Antibody Fv variants against a DUF6514 family protein

The target is a DUF6514 family protein from an uncultured Oscillibacter species, possibly a single domain of it. Its site is mostly helical, with smaller contributions from strand and loop residues.

Target sequence: MSGNDAHSSGHTYQYELYQMASAGSSSPYGILGRERLGGAWATVAVIAAFSDNREAVMRLAEKCTDLQLSPGQLLDVVSDFIAQESMDAPSRRKRGTQ

Starting Fv: VH: EVQLVESGGGLVKPGGSLRLSCAASGFTFRKYGMNWVRQAPGKGLEWVSYIDFDGDTTYYADTVKGRFTISRDNAKNSLYLQMNSLRAEDTAVYYCARRRSSDVVWGQGTTVTVSS VL: DIVMTQSPDSLAVSLGERATINCKSSQSLDLPPLGISILTWFQQKPGQPPKLLIYWASNRASGVPDRFSGSGSGTDFTLTISSLQAEDVAVYYCQNTGPGSHTFGQGTKLEIK

Modelled complex:
């Protein structure tokens, strides 16, 4: 029994921040996707270590969950996220962390 | 069937405004970023604008910055392009396109003609 | 905006022969964390919207014949048609989908020699 899905009975997919314990990467944060299969959650996608911005990756995972993003679309979404980070990083306007 | 249908094109004088619409059906619109792309008669494809799936990120081609505004209404499965201060060089067929690397879907286009 | 430059502007190739179209970007299109390049190839025939051929530089889209292939990374990319068929007469475009702009190359017109 998955103890965490009683109140999300409409969801088929969940996405969350992922970080391997053996970090040393300058961009340690990734995203993990799970699918509800036969009453249990199974990991069906992992894209590791693509960002140094923990809060932005957490917000992305929340959006993917709210939208019920299928795992086959995750790479497109993450590639757009990385592309936007690359644009922001070289010419960032020095905004504070929010 | 996945479909994108553009509307709102027409003839307009230089300096005028038009609002283009793109109606999406057959897929979950709010999961996709969207592009506007135009093609002037006898010319190549020119990217115009991009909006991400929830509307937080927008990009504009240098040739349209400050004049065009992309927007979306996910509740209505609709994409929009507000075009202001139109110029003769904006004359083109305007396509909306669903952004997904492995499966890009295009509309049939709507024609904008900017002429005195 | 990222500038995409195709070469040649036009190309005539005999049926059954190899056609090669090059695309160069003003900035790298690589996304190192993912090991992909965000470069797309389209085919467009007169009176039709563009058709996706290749995504992420080298991945053939569904329904695209095996004779089409893409290669390259960084700033230099190539579309190859290994054995030209009559239905391949079209204009071919590369597109970047990178940060800030999703610009196209100017196009390469492919004709039968």
């Amino acid at each position: 029994m998955s103890g965490n899905d009683a109140h999300s009975s409409g969801h088929t997919y969940q996405y969350e921040l992922y970080q391997m314990a053996s970090a040393g990467s300058s961009s340690p944060y990734g995203i993990l996707g799970r699918e509800r299969l036969g009453g249990a959650w199974a990991t069906v996608a992992v894209i590791a270590a693509f960002s140094d911005n923990r809060e932005a990756v957490m917000r992305l995972a929340e959006k993917c969950t709210d939208l019920q993003l299928s795992p086959g679309q995750l790479l497109d979404v993450v590639s757009d996220f990385i592309a936007q980070e690359s644009m922001d990083a070289p010419s960032r306007r020095k905004r504070g962390t929010q | 069937e996945v479909q994108l249908v553009e509307s709102g094109g027409g003839l307009v004088k230089p300096g005028g405004s038009l609002r283009l619409s793109c109606a999406a059906s057959g897929f979950t619109f709010r999961k996709y970023g969207m592009n506007w792309v135009r093609q002037a008669p006898g010319k190549g494809l020119e990217w115009v604008s991009y909006i991400d799936f929830d509307g937080d990120t927008t990009y504009y081609a240098d040739t349209v910055k400050g004049r065009f505004t992309i927007s979306r209404d996910n509740a209505k499965n609709s994409l929009y392009l507000q075009m202001n201060s139109l110029r003769a060089e904006d004359t083109a067929v305007y396509y909306c396109a669903r952004r997904r690397s492995s499966d890009v879907v295009w509309g049939q286009g709507t024609t904008v003609t900017v002429s005195s | 905006d990222i500038v995409m430059t195709q070469s040649p502007d036009s190309l005539a190739v005999s049926l059954g022969e190899r056609a090669t179209i090059n695309c160069k970007s003003s900035q790298s299109l690589d996304l190192p964390p993912l090991g992909i390049s965000i470069l797309t190839w389209f085919q467009q025939k007169p009176g039709q919207p563009p058709k996706l051929l290749i995504y992420w530089a080298s991945n053939r889209a569904s329904g695209v014949p095996d004779r089409f292939s893409g290669s390259g990374s960084g700033t230099d990319f190539t579309l190859t048609i290994s054995s030209l068929q009559a239905e391949d007469v079209a204009v071919y475009y590369c597109q970047n989908t990178g940060p800030g702009s999703h610009t196209f190359g100017q196009g390469t017109k492919l004709e039968i020699k």

Binder residues carry H: (heavy) or L: (light) and are numbered sequentially along each chain; target residues have no prefix. The site combines charged K63, D76 and D80, polar Q73 and Q84, and nonpolar residues including F50, L67, L75, V78, I82 and M87. Every structure and outcome here is computed, and none is measured. Each variant is made from, and compared with, the baseline, the best design so far.

1. H:R100L + L:T97V. H:R100, in CDR-H3, lies against D76 and forms a salt bridge with it; L:T97, in CDR-L3, has no stable target contact. The pair gives a predicted gain and becomes the baseline. H:L100 only grazes G72, Q73 and D76, and L:V97 stays out of contact. However, Q73 gains a hydrogen bond from the H:K31 backbone and packing from H:Y32, so a better-seated CDR-H1 may outweigh the lost bridge.

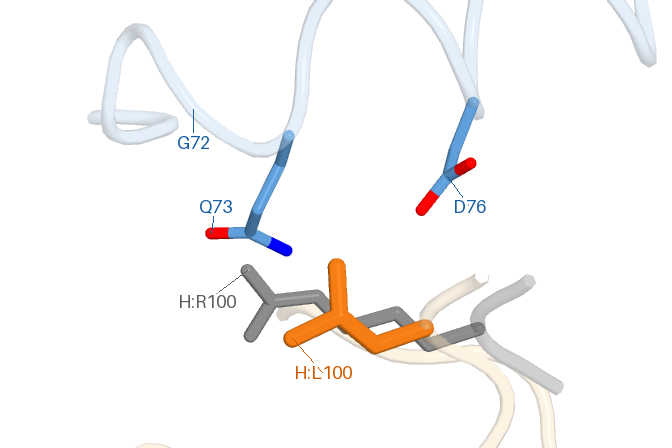
H:R100L beside G72, Q73 and D76, with the old side chain gray, the new one orange and target residues blue. Only one of the repeated predictions is pictured each time, with dashes for its possible hydrogen bonds; only those that persist from model to model count as bonds in the text.

2. H:Y32F + L:V97T. H:Y32, in CDR-H1, rests against Q73, while L:V97 has no lasting partner. The prediction is essentially unchanged, and the baseline stays. Phenylalanine keeps the Q73 contact, suggesting that the ring matters more here than the hydroxyl.

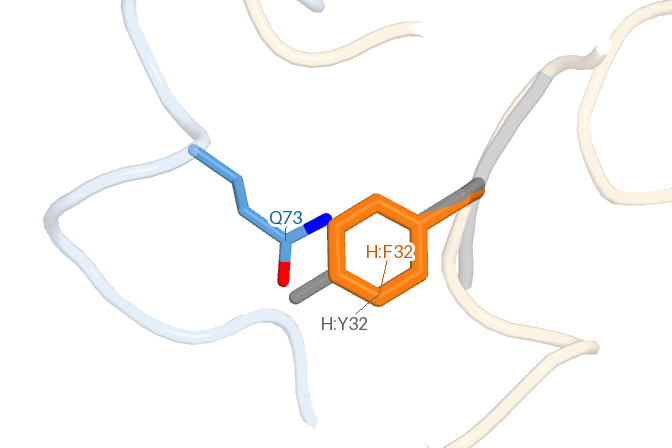
H:Y32F next to Q73.

3. H:T57S + L:H102Q. H:T57, in CDR-H2, brushes Q84; L:H102, in CDR-L3, makes no consistent contact. Neither gain nor loss is predicted. Both new residues stay off the target, and L:P99 picks up D80. The light touch on Q84 appears dispensable.

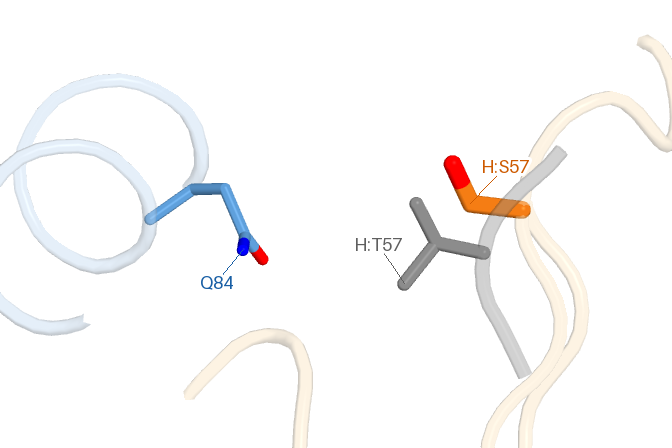
H:T57S shown with Q84.

4. H:Y59E + H:R99N. H:Y59, in CDR-H2, hydrogen-bonds to Q84, and H:R99, in CDR-H3, forms a salt bridge with D80. A large predicted loss follows, with no reliable placement of the Fv. Removing a positive charge and adding a negative one plausibly suits this acidic helix poorly, though the two effects cannot be separated.

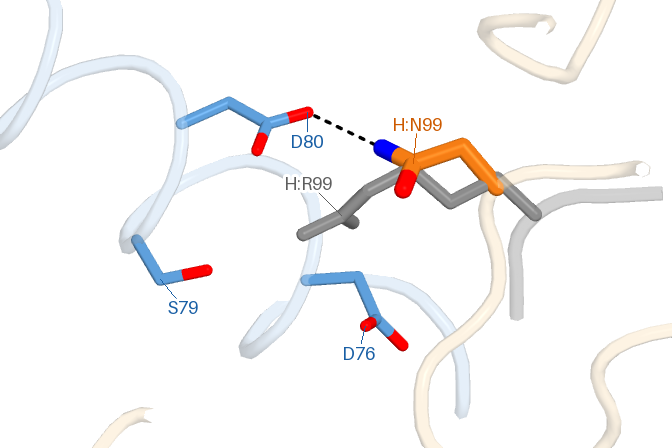
H:R99N with D76, S79 and D80.

5. H:Y32F + H:L100Q. H:Y32 leans on Q73, and H:L100 skims G72, Q73 and D76. The result is a predicted loss. H:F32 retains Q73, H:Q100 only brushes D76, and L:P33 loses I82. Since H:Y32F is tolerated in variant 2, the polar glutamine is the likelier cause.

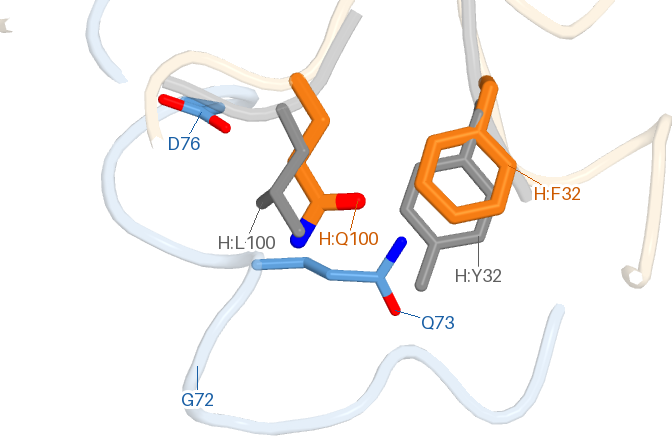
H:L100Q + H:Y32F near G72, Q73 and D76.

6. H:L100D + H:S101V. H:L100 lightly contacts G72, Q73 and D76, while its neighbour H:S101 hydrogen-bonds to D76 through both backbone and side chain. The predicted loss is large, and the complex has no dependable geometry. Aspartate probably repels D76, and valine lacks the hydroxyl that bonds to it.

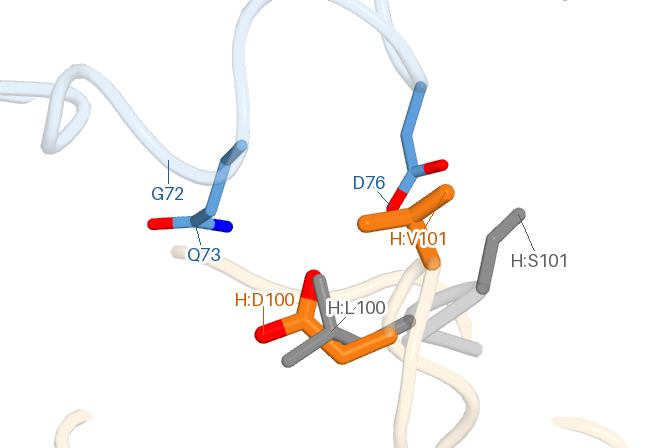
H:L100D + H:S101V laid onto the earlier design's pose, with G72, Q73 and D76.

7. H:Y32F + H:L100R. The tyrosine sits against Q73, the leucine loosely beside G72, Q73 and D76. This pair brings a large predicted loss and leaves the pose uncertain. The contacts do not explain it: arginine pairs with D76 in the starting design, and phenylalanine is tolerated in variant 2.

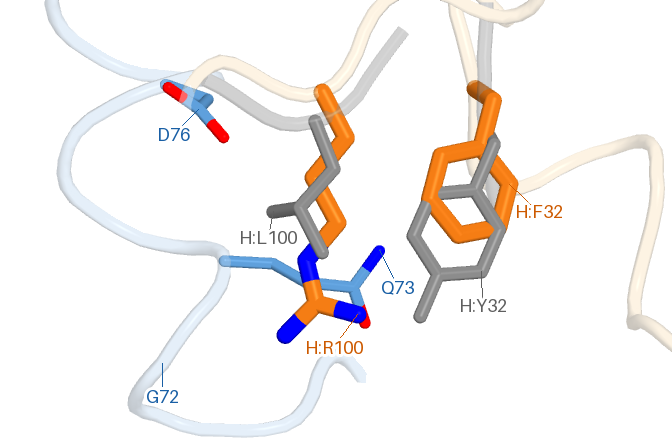
H:L100R + H:Y32F alongside G72, Q73 and D76.

8. H:Y32W + L:P33S. H:Y32 contacts Q73; L:P33, in CDR-L1, nestles against F50 and I82. The variant shows a predicted loss. Tryptophan hardly reaches Q73, and serine only skims A48, A49, F50 and I82. Looser packing at both positions seems to outweigh closer contacts of H:T57 with Q84 and H:L100 with D76.

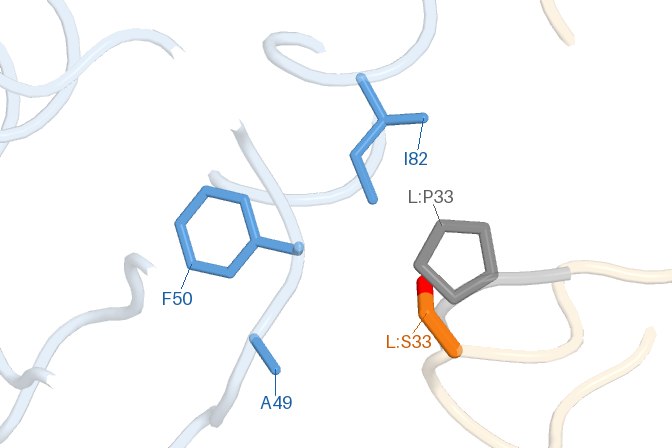
L:P33S with A49, F50 and I82.

9. H:Y59Q + H:S101W. H:Y59 hydrogen-bonds to Q84, and H:S101 to D76. Together the mutations give a predicted loss. Glutamine preserves the Q84 bond; tryptophan keeps the backbone bond and lies against D76, but the side-chain bond disappears. A bulky ring is probably a poorer partner for a carboxylate than a small hydroxyl.

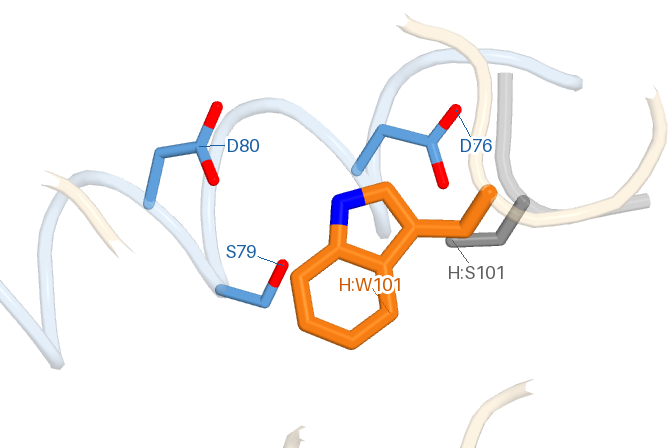
H:S101W near D76, S79 and D80.

10. L:P33F + L:G100A. L:P33 rests on F50 and I82, and L:G100, in CDR-L3, just reaches M87. The prediction stays about level. L:F33 contacts S27 and F50, L:A100 meets M87, L:P32 takes up I82 and L:P99 adds D80, while L:L34 loses V78. Packing appears to be redistributed without net benefit.

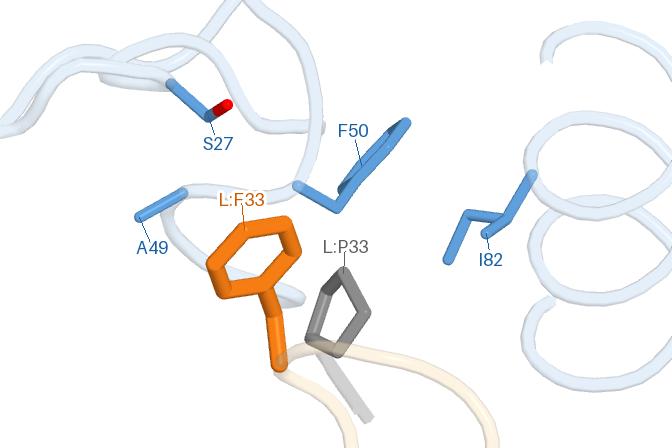
L:P33F among S27, A49, F50 and I82.

11. H:Y50Q + L:G100M. H:Y50, in CDR-H2, grazes D80, as L:G100 does M87. No clear change is predicted. H:Q50 remains marginal, while methionine lies across A83 and M87. L:L34 adds I47, but L:P33 loses I82, which may offset the extra nonpolar contact.

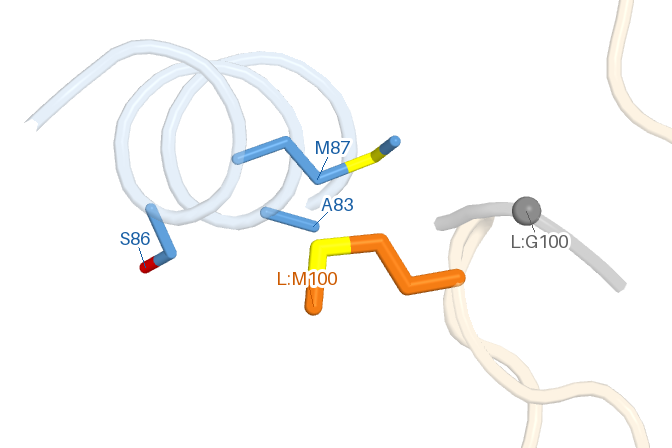
L:G100M beside A83, S86 and M87.

12. H:G33S + L:H102Q. Neither H:G33, in CDR-H1, nor L:H102 consistently touches the target. A predicted gain makes this the new baseline. The replacements also stay out of contact; L:P99 gains D80, and H:D56 loses its salt bridge with K63. Variant 3 has both L:H102Q and that D80 contact without a gain, so serine may help by shaping its loop, alone or in combination. The contacts leave the cause open.

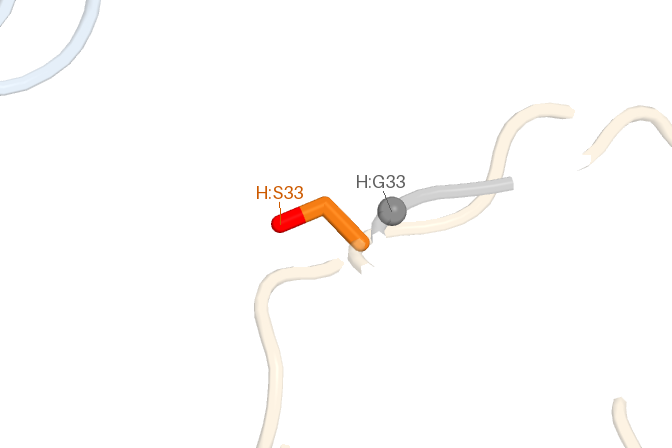
H:G33S, with no target residue close enough to draw.

13. H:D54L + H:L100E. H:D54, in CDR-H2, forms a salt bridge with K63, and H:L100 brushes Q73 and D76. The outcome is a large predicted loss, without a trustworthy pose. Both mutations may spoil the charge match: one removes a partner of K63, and the other puts an acid near D76, as in variant 6.

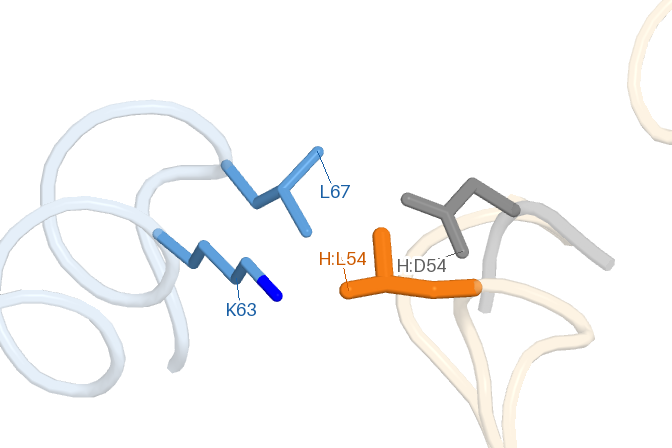
H:D54L with K63 and L67.

14. H:F53L + L:L34F. H:F53, in CDR-H2, covers L67 and V77; L:L34, in CDR-L1, fits among L75, V78, S79 and I82. A large loss is predicted. H:L53 keeps only L67, and H:R30 loses its hydrogen bond to that residue's backbone. L:F34 trades S79 for I47 and F50, L:I36 reaches L75, and H:Y50 bonds to D80. Despite these additions, the larger ring may fit the nonpolar patch poorly.

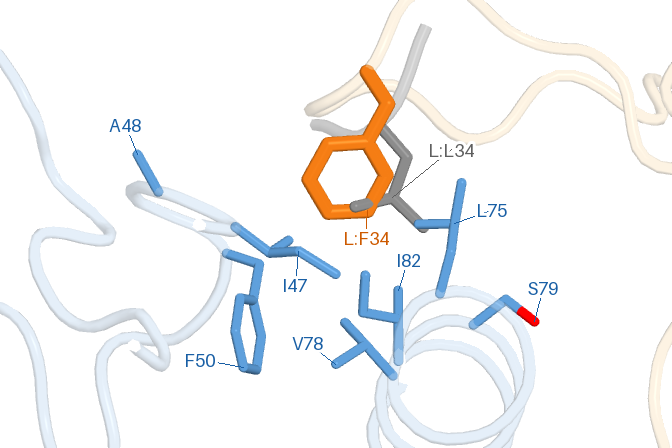
L:L34F amid I47, F50, L75, V78, S79 and I82.

15. H:F53V + H:Y59F. H:F53 lies on L67 and V77, and H:Y59 now rests against M87. The predicted effect is roughly neutral. Valine retains only L67, while H:F59 contacts Q84 and M87. A smaller residue at H:53 thus seems tolerable, pointing toward L:L34F as the problem in variant 14, unless H:F59 compensates here.

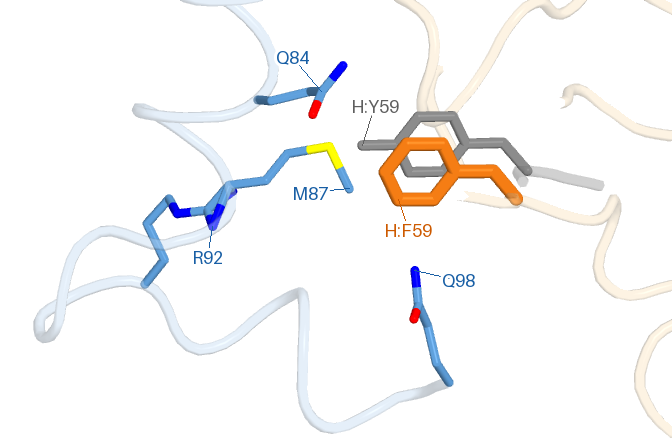
H:Y59F with Q84, M87, R92 and Q98.

16. H:D52Y + L:L34H. H:D52, in CDR-H2, pairs its charge with K63; L:L34 contacts L75, V78, S79 and I82. The mutations produce a large predicted loss, and the pose shifts. H:Y52 meets D80, L:H34 lies against I47 alone, and L:P33 leaves F50 and I82. New hydrogen bonds from H:Y50 to D80 and H:T57 to Q84 apparently cannot replace the salt bridge and nonpolar packing.

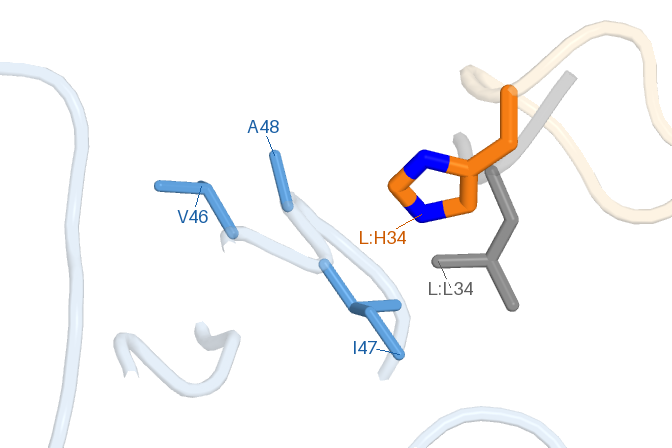
L:L34H with V46, I47 and A48, the old binder laid onto the new pose.

The best design is variant 12, carrying H:G33S + H:R100L + L:T97V + L:H102Q. It shows a large predicted gain over the start, with moderate confidence in the modelled interface.

Final Fv: VH: EVQLVESGGGLVKPGGSLRLSCAASGFTFRKYSMNWVRQAPGKGLEWVSYIDFDGDTTYYADTVKGRFTISRDNAKNSLYLQMNSLRAEDTAVYYCARRLSSDVVWGQGTTVTVSS VL: DIVMTQSPDSLAVSLGERATINCKSSQSLDLPPLGISILTWFQQKPGQPPKLLIYWASNRASGVPDRFSGSGSGTDFTLTISSLQAEDVAVYYCQNVGPGSQTFGQGTKLEIK

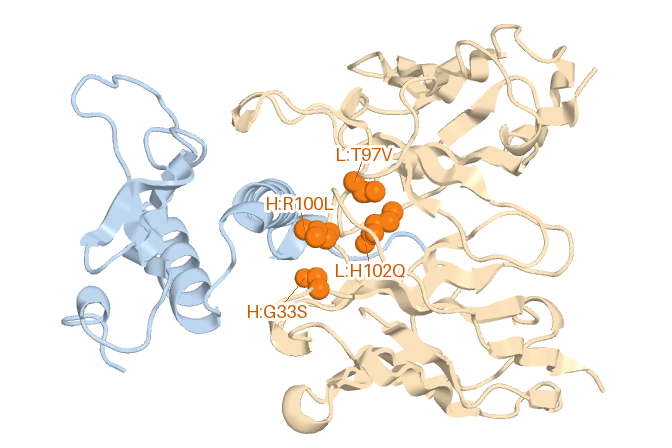
The final complex, with the target pale blue, the binder pale orange and side chains that differ from the start as orange spheres.

Against this target, the predictions favor matched charges alongside well-fitted nonpolar packing. On the heavy chain, that means acids at H:52 and H:54 for K63, arginine at H:99 for D80, and a small hydroxyl at H:101 for D76. H:R30 and H:K31 bond to the backbone of L67 and Q68, a tyrosine-sized ring at H:32 meets Q73, and a nonpolar residue at H:53 covers L67. On the light chain, proline at L:33 and leucine at L:34 suit the patch of F50, L75, V78 and I82, supported by L:L31, L:W56 and L:P99 along the helix.

Leucine is the favored residue tried at H:100, and positions without direct contact may also matter. Extra packing on M87 brings no clear benefit. The predictions argue against acids near D76 and D80, removing the salt bridges at H:52, H:54 or H:99, and replacing H:S101 or L:L34 with a ring, although each of these lessons is inferred from paired mutations.